Student: The target is FadR, the GntR-family transcriptional regulator of fatty acid degradation from Vibrio: METSGLHILDTLMTLDADNATSIVEDLLAARTNISPIFMRYAFKANKDNAERTIEGIIESCESLLNAESWDAFIESSPYADKLKAHVKDDGDKDEAARQASLIAQTFNFYDYSLFQRLAFHSGNQIYGLIFNGLKKLYDRVGSYYFSNPEARTLALNFYKELLEVCRTGDRDRLPNAIRQYGMESGQIWNQMKTTLPSNFTEDDS

The starting nanobody, numbered sequentially along its chain, is: QVQLVESGGALVQPGGSLRLSCAASGFTGSIIRARWYRQAPGKEREWVAGMLVTFGSISYEDSVKGRFTISRDDARNTVYLQMNSLKPEDTAVYYCNVLSQRTYWGQGTQVTVSS

Here is the predicted structure of the unmutated complex.
């Protein structure tokens, strides 16, 4: 039996663009507000796992962005089957648009994985379950947002800052770092939301 | 080599104005973001203003909003901080920070607001 909760947010996105934009802004604000809390706990109580998670995400993102194409990236990926199961490969797109879409969806998978895994590393399962409940919404937003190369560069730099904080133990930097990333990513979204793709509010089928 | 050189720091009376410059050279990629930070003696470095370069999106710390203006000159590859209505609490070393493929810092320029 499915009960309403965070799951309903993706359905509300399909109503119209104004609802979709408002829900995205709420998602970004909620992530910015709760991330300092669970990341502080993850870096304190689960430092080695948090560090390995962030390192792995950085390495995966750099491998993706340095590849000649998504097809070249996926051929050499040890996680190809898992990634293919998570992305939507639209054969109706022209090849450049297809490659760009697959890169955006794959980068979003890594971005989601970073937050979701750090939330579980906090030792409080509720934070992780919140991200599980948000996955469909997160994927819809991120598949579009991460089509912007500057959005990807900004995120990768943020992951590197998180790694430095984790390694040095200077956790007092977390609230500022996360707030500034939230503000900057929100500014990119504010520009991108003016040109939403026609399929942004479509049902996920 | 990537270089960021700040200039324009000076001694100024309360209510005065200064314009800081951050000249950027040696970058191999596009500048994505520019920021100004400041650090007063005995305090932690704090963010002052930021700009996302492609869209010109700008933000300020609340204490400087309406008094400080960040801007950029693409032709000179230079970021500016116009500081008006300066107060003694604005006294600090001001640093430029730029993101391209990674972050870079300048060496800082001293601003002193004192009678």
């Amino acid at each position: 039996m499915e009960t309403s909760g965070l799951h309903i947010l993706d359905t509300l996105m399909t109503l119209d663009a104004d609802n979709a934009t408002s829900i995205v802004e709420d998602l970004l604000a909620a992530r910015t507000n709760i991330s300092p809390i669970f990341m502080r706990y993850a870096f304190k109580a689960n430092k080695d796992n948090a560090e390995r998670t962030i390192e792995g995400i950085i390495e995966s993102c750099e491998s993706l962005l340095n590849a000649e194409s998504w097809d070249a990236f996926i051929e050499s990926s040890p996680y190809a089957d898992k990634l293919k199961a998570h992305v939507k490969d639209d054969g109706d797109k022209d090849e450049a648009a297809r490659q760009a879409s697959l890169i955006a969806q794959t980068f979003n998978f890594y971005d989601y994985s970073l937050f979701q895994r750090l939330a579980f590393h906090s030792g409080n399962q509720i934070y992780g379950l919140i991200f599980n409940g948000l996955k469909k919404l997160y994927d819809r937003v991120g598949s579009y947002y991460f089509s912007n190369p500057e959005a990807r560069t900004l995120a990768l730099n943020f992951y590197k800052e998180l790694l430095e904080v984790c390694r040095t133990g200077d956790r007092d930097r977390l609230p500022n770092a996360i707030r500034q990333y939230g503000m900057e990513s929100g500014q990119i979204w504010n520009q991108m939301k003016t040109t939403l793709p026609s399929n942004f509010t479509e049902d996920d089928s | 080599q990537v270089q960021l050189v700040e200039s324009g720091g000076a001694l100024v009376q309360p209510g005065g104005s200064l314009r800081l410059s951050c000249a950027a050279s040696g970058f191999t990629g596009s500048i994505i973001r520019a920021r100004w930070y400041r650090q007063a003696p005995g305090k932690e470095r704090e963010w002052v203003a930021g700009m996302l370069v492609t869209f010109g999106s700008i933000s300020y710390e609340d204490s400087v909003k309406g008094r400080f203006t960040i801007s950029r000159d693409d032709a000179r590859n230079t970021v500016y901080l116009q500081m008006n209505s300066l107060k003694p609490e604005d006294t600090a070393v001001y640093y430029c920070n730029v993101l391209s493929q990674r972050t870079y810092w300048g060496q800082g320029t001293q601003v002193t607001v004192s009678s």

Tutor: Every structure and binding outcome here is a computed prediction, not a measurement.

Student: The first trial is I32F in the binder's CDR1, where isoleucine packs against the target's E150. Would it make the binder better?

Tutor: Probably not; it looks far worse than the starting design, our incumbent. No reliable bound arrangement emerges. The rigid ring may be too bulky for this spot.

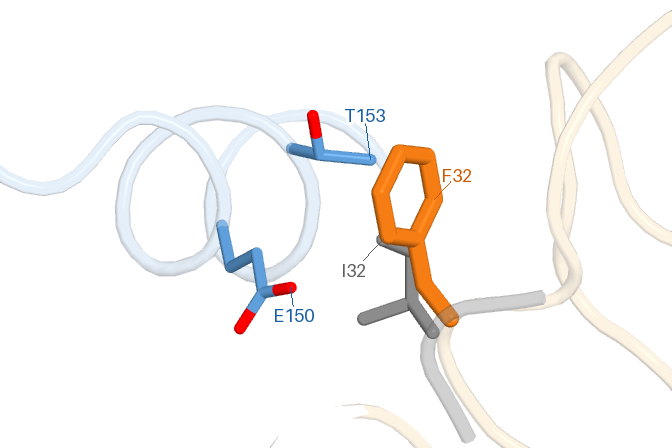
I32F is shown near the target's E150 and T153, with the old side chain gray, the new one orange and target residues blue. Dashes in these pictures mark polar contacts in a single prediction; only those that persist from model to model count as bonds in the text.

Student: S57, in CDR2, rests on the target's Q187. Is the effect of S57I on affinity positive, negative or null?

Tutor: Negative, by prediction. Isoleucine touches both Q187 and Q191, and the binder's T103 gains a hydrogen bond to the target's N157, so the contacts don't explain the loss. Perhaps a branched side chain fits awkwardly here.

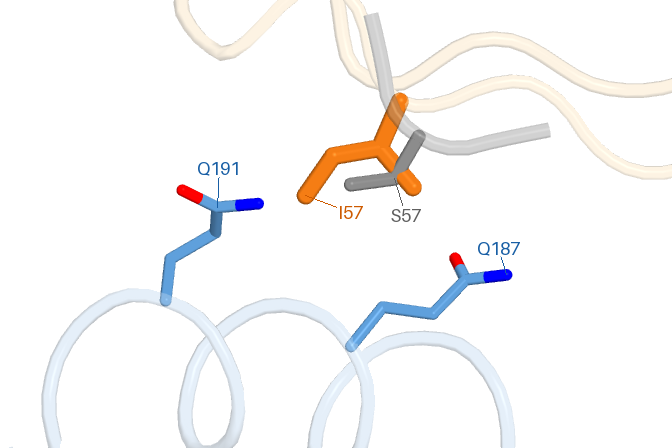
S57I is shown with the target's Q187 and Q191.

Student: Now R35T, F55P and T103F together. R35 bonds to the target's Q180 and E184, F55 lies against Q191, and T103 grazes N157. Any binding benefit?

Tutor: None. The set is a large predicted liability, with no dependable placement on the target. Losing the R35 salt bridge or constraining CDR2 with proline could hurt, but the mutations can't be judged separately.

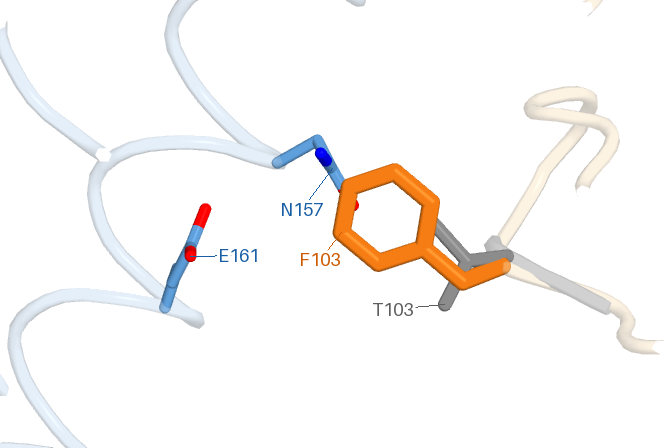
T103F is overlaid on the incumbent's pose beside the target's N157 and E161.

Student: F55 contacts the target's Q191, and S100 in CDR3 brushes T153. Would F55I with S100N disrupt binding?

Tutor: No, the pair enhances predicted binding and becomes the incumbent. I55 nestles against the target's Q187, I188 and Q191, while the binder's I32 and L52 both reach the target's L154. N100 still only brushes T153. Better nonpolar packing is a plausible cause, though neither mutation is tried alone.

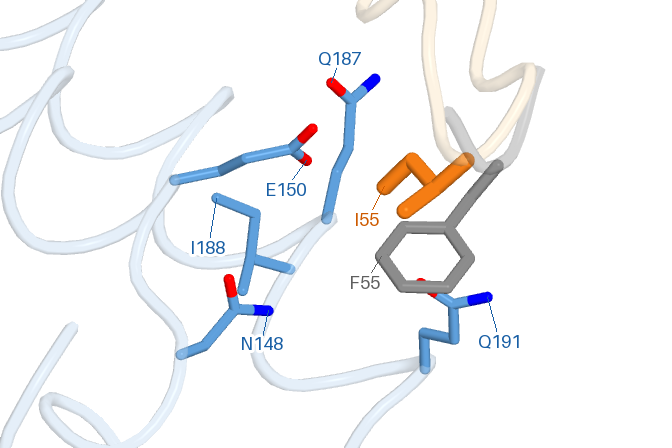
F55I is shown among the target's N148, E150, Q187, I188 and Q191.

Student: S59 in CDR2 sits against the target's M183. Does the S59R variant bind less well than the incumbent?

Tutor: Yes, far less well in the prediction. Arginine hydrogen-bonds to Q180 and touches M183 and Q187, but the binder's framework W47 loses its contact with M183. The long, charged side chain may crowd a patch that suits serine.

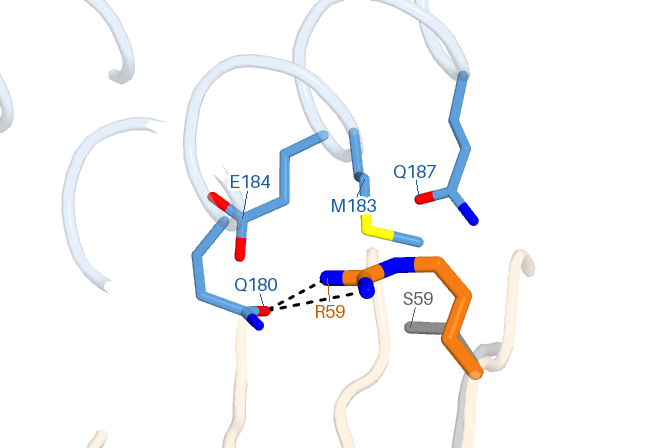
S59R is shown with the target's Q180, M183, E184 and Q187.

Student: L99 in CDR3 leans on the target's N157. Would L99G make the binder better?

Tutor: Probably not; it looks much worse, and the complex becomes uncertain. Glycine removes the packing side chain and may also loosen the loop.

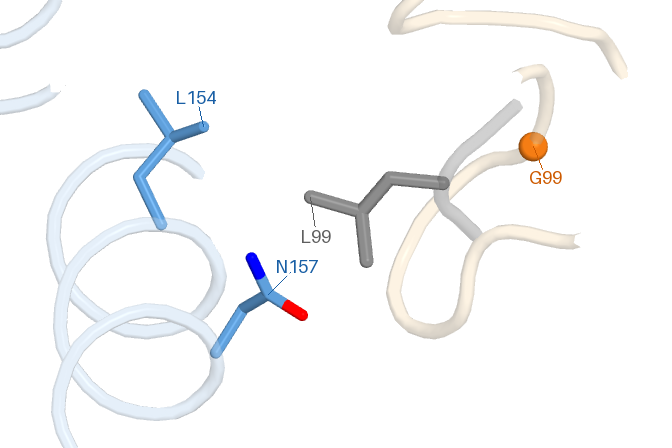
L99G is overlaid on the incumbent's pose near the target's L154 and N157.

Student: Back to S57, against the target's Q187. Is the effect of S57A positive, negative or null?

Tutor: Positive, as modelled, so A57 is carried forward. It keeps the Q187 contact and adds no others. Given the isoleucine result, I infer that this site suits a small side chain and has little use for serine's hydroxyl.

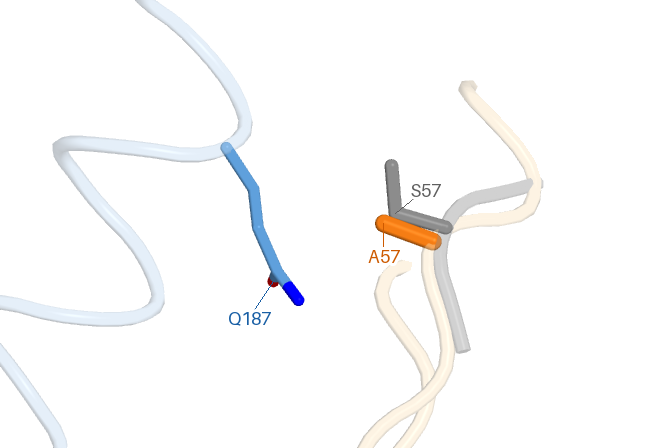
S57A is shown beside the target's Q187.

Student: S59 contacts the target's M183, and L99 now contacts T153 and N157. Any benefit from S59G with L99I?

Tutor: None is predicted. They are a heavy liability, leaving no convincing complex. Glycine gives up a side chain, and isoleucine branches closer to the backbone than leucine does. Either could spoil the fit.

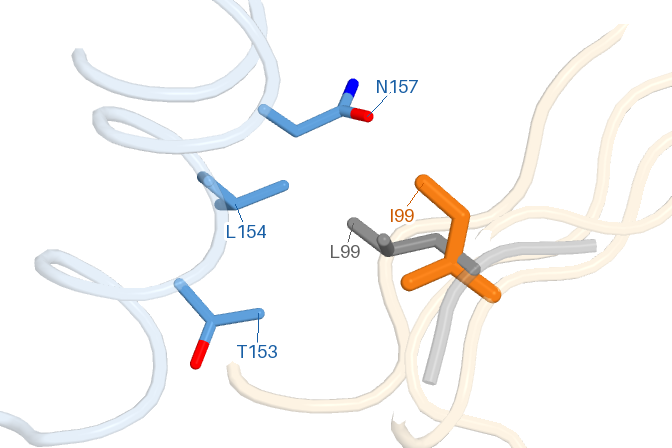
L99I is overlaid on the incumbent's pose by the target's T153, L154 and N157.

Student: L52 in CDR2 lies among the target's L154, E184, Q187 and I188. Would L52S disrupt binding?

Tutor: Yes, predicted binding is severely disrupted, and the binder finds no settled position. Leucine spans two target helices, and a small polar serine probably leaves a gap between their hydrophobic side chains.

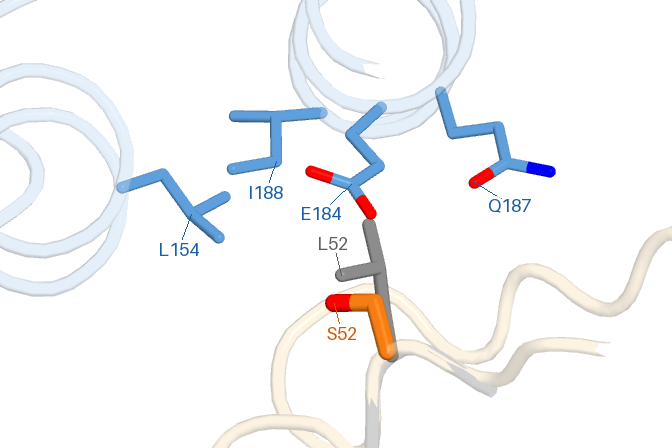
L52S is overlaid on the incumbent's pose amid the target's L154, E184, Q187 and I188.

Student: Next come R33A, T54V and S59R. R33 touches the target's L154 and forms a salt bridge with E184, T54 hydrogen-bonds to E150, and S59 meets M183. Does this variant bind less well?

Tutor: Yes, it is expected to bind far less well, and its placement is unreliable. Alanine and valine cannot make those polar bonds. But S59R is already damaging alone, so this says little about the other two.

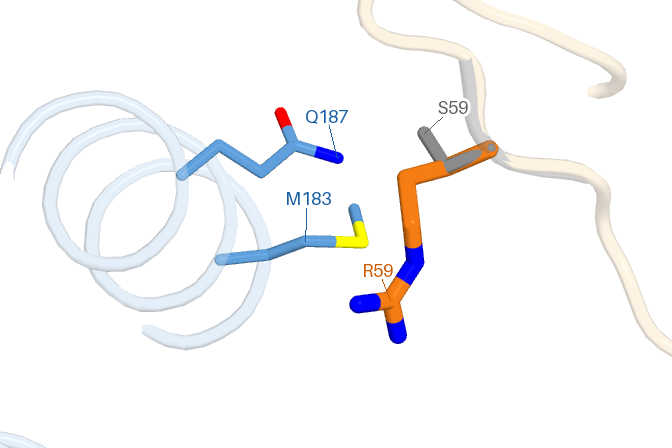
S59R is overlaid on the incumbent's pose near the target's M183 and Q187.

Student: Would R33E alone make the binder better? It replaces that CDR1 arginine beside the target's L154 and E184.

Tutor: Probably not; it looks far worse, with no trustworthy bound structure. A negative charge where arginine paired with E184 is likely to be repelled.

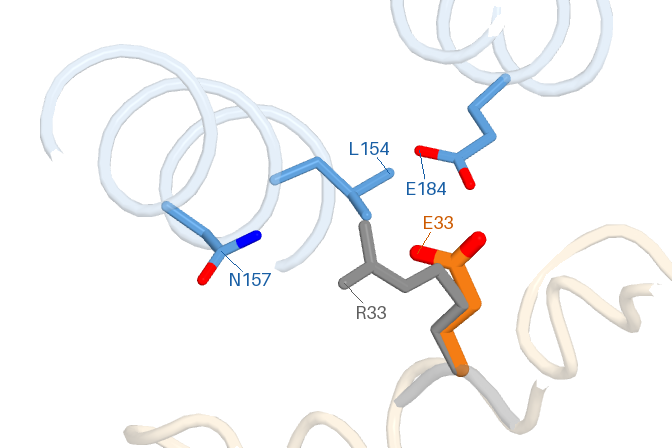
R33E is overlaid on the incumbent's pose with the target's L154, N157 and E184.

Student: T54 bonds to the target's E150, I55 contacts Q187, I188 and Q191, and A57 meets Q187. Is the joint effect of T54Q, I55V and A57S positive, negative or null?

Tutor: The prediction is negative. Q54 touches E150 without the hydrogen bond, V55 keeps only Q191, and S57 still meets Q187. Contacts gained elsewhere don't compensate. Valine's shorter reach and the undoing of S57A may both contribute.

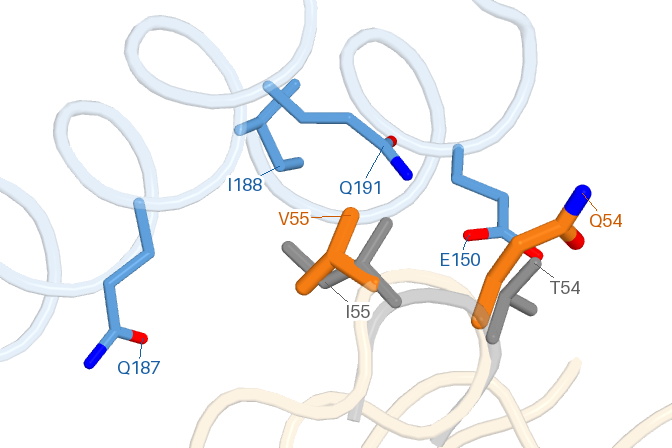
I55V and T54Q are shown with the target's E150, Q187, I188 and Q191.

Student: R35 bonds to the target's Q180 and E184, while L52 fills the space by L154, E184, Q187 and I188. Any benefit from R35L with L52W?

Tutor: None; the computed penalty is large, and no credible complex forms. Leucine cannot supply the salt bridge, and tryptophan may overfill its site, though their shares are unknown.

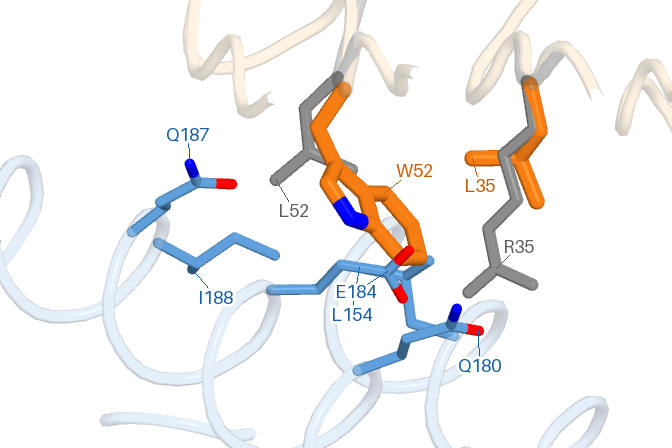
L52W and R35L are overlaid on the incumbent's pose by the target's L154, Q180, E184, Q187 and I188.

Student: A57 rests on the target's Q187, and T103 only skims N157. Would A57G with T103S disrupt binding?

Tutor: No, predicted binding looks about the same, so the incumbent stays. G57 and S103 make only glancing contact. The binder's I58 backbone gains a hydrogen bond to the target's Q187, while S59 loses the target's M183. Such gains and losses may cancel.

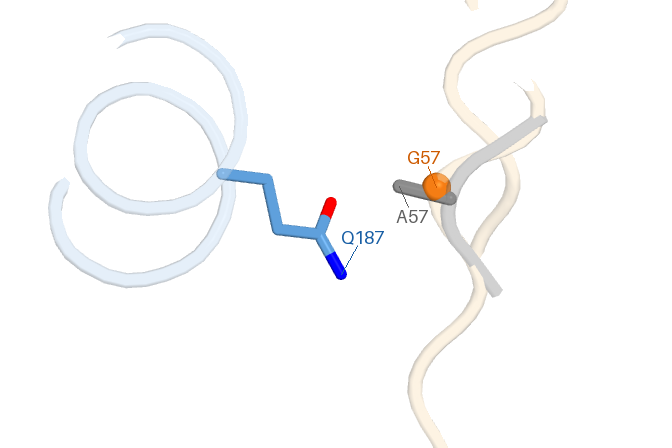
A57G is shown beside the target's Q187.

Student: Now T54K, I58T and T103S. T54 hydrogen-bonds to the target's E150, while I58 and T103 hardly reach Q187 and N157, respectively. Does this variant bind less well?

Tutor: No, it is predicted to bind better, and all three are kept. K54 lies against E150 without the hydrogen bond, T58 bonds to Q187 through its backbone, and S103 stays marginal. The binder's L99 also gains the target's L154. Lysine's charge may suit the acidic surroundings, but no salt bridge appears, and no single mutation can take the credit.

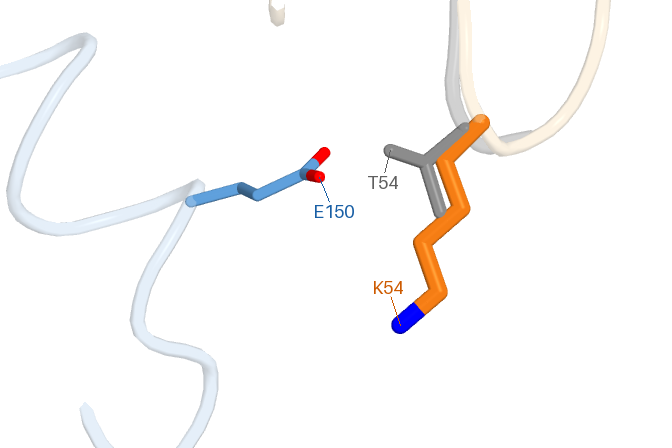
T54K is shown beside the target's E150.

Student: R33 now packs against the target's L154 and E184, with a hydrogen bond to N157 and a salt bridge to E184. Would R33S make the binder better?

Tutor: Probably, yes, and it becomes the incumbent. Serine hydrogen-bonds to E184. The binder's R35 keeps its salt bridge there and takes over the bond to N157, while R35 and Y37 both give up their bonds to the target's Q180. The binder's E44 also meets the target's D170 and R173. I infer that serine makes room for this rearrangement while still offering E184 a hydrogen bond, without glutamate's repulsion.

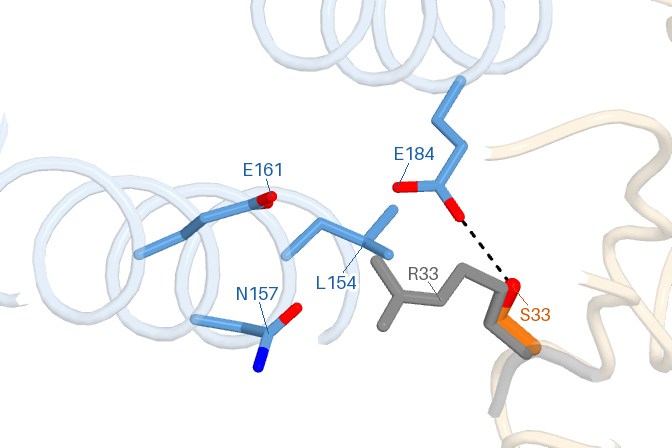
R33S is shown with the target's L154, N157, E161 and E184.

Student: Which design is best overall?

Tutor: That one, carrying R33S, T54K, F55I, S57A, I58T, S100N and T103S. It is predicted to bind far better than the start, with a confidently modelled interface: QVQLVESGGALVQPGGSLRLSCAASGFTGSIISARWYRQAPGKEREWVAGMLVKIGATSYEDSVKGRFTISRDDARNTVYLQMNSLKPEDTAVYYCNVLNQRSYWGQGTQVTVSS

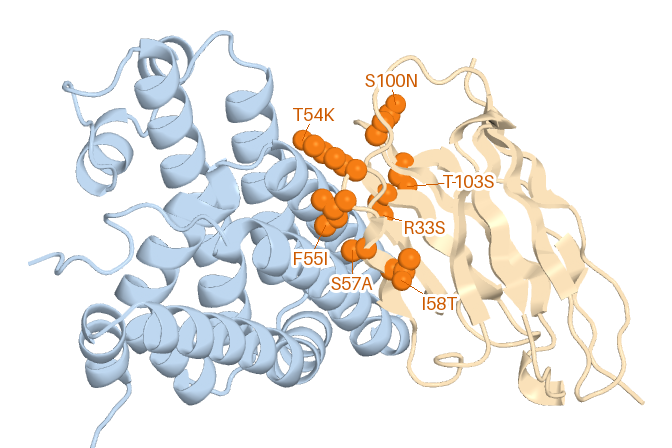
The final complex is shown with the target pale blue, the binder pale orange and the side chains that differ from the start as orange spheres.

Student: So what does this target want from a binder?

Tutor: The predictions favor medium-sized aliphatic side chains across its helices. The binder's I32, L52 and L99 gather around the target's L154, with L52 also reaching I188, and I55 covers Q187 and Q191.

The target's E184 suits hydrogen-bond donors, here the binder's S33 and positively charged R35. Small residues are favored at binder positions 57 and 59, facing the target's Q187 and M183. At the edges, the binder's W47 and E61 engage the target's Q180 and R179, though neither is varied. Lysine at binder position 54 fits beside the target's E150, but its own contribution is uncertain.

The predictions argue against phenylalanine at binder position 32, a negative charge at 33, isoleucine at 57, arginine at 59, and stripping away the leucine at 52 or 99. They reward fit over added contacts.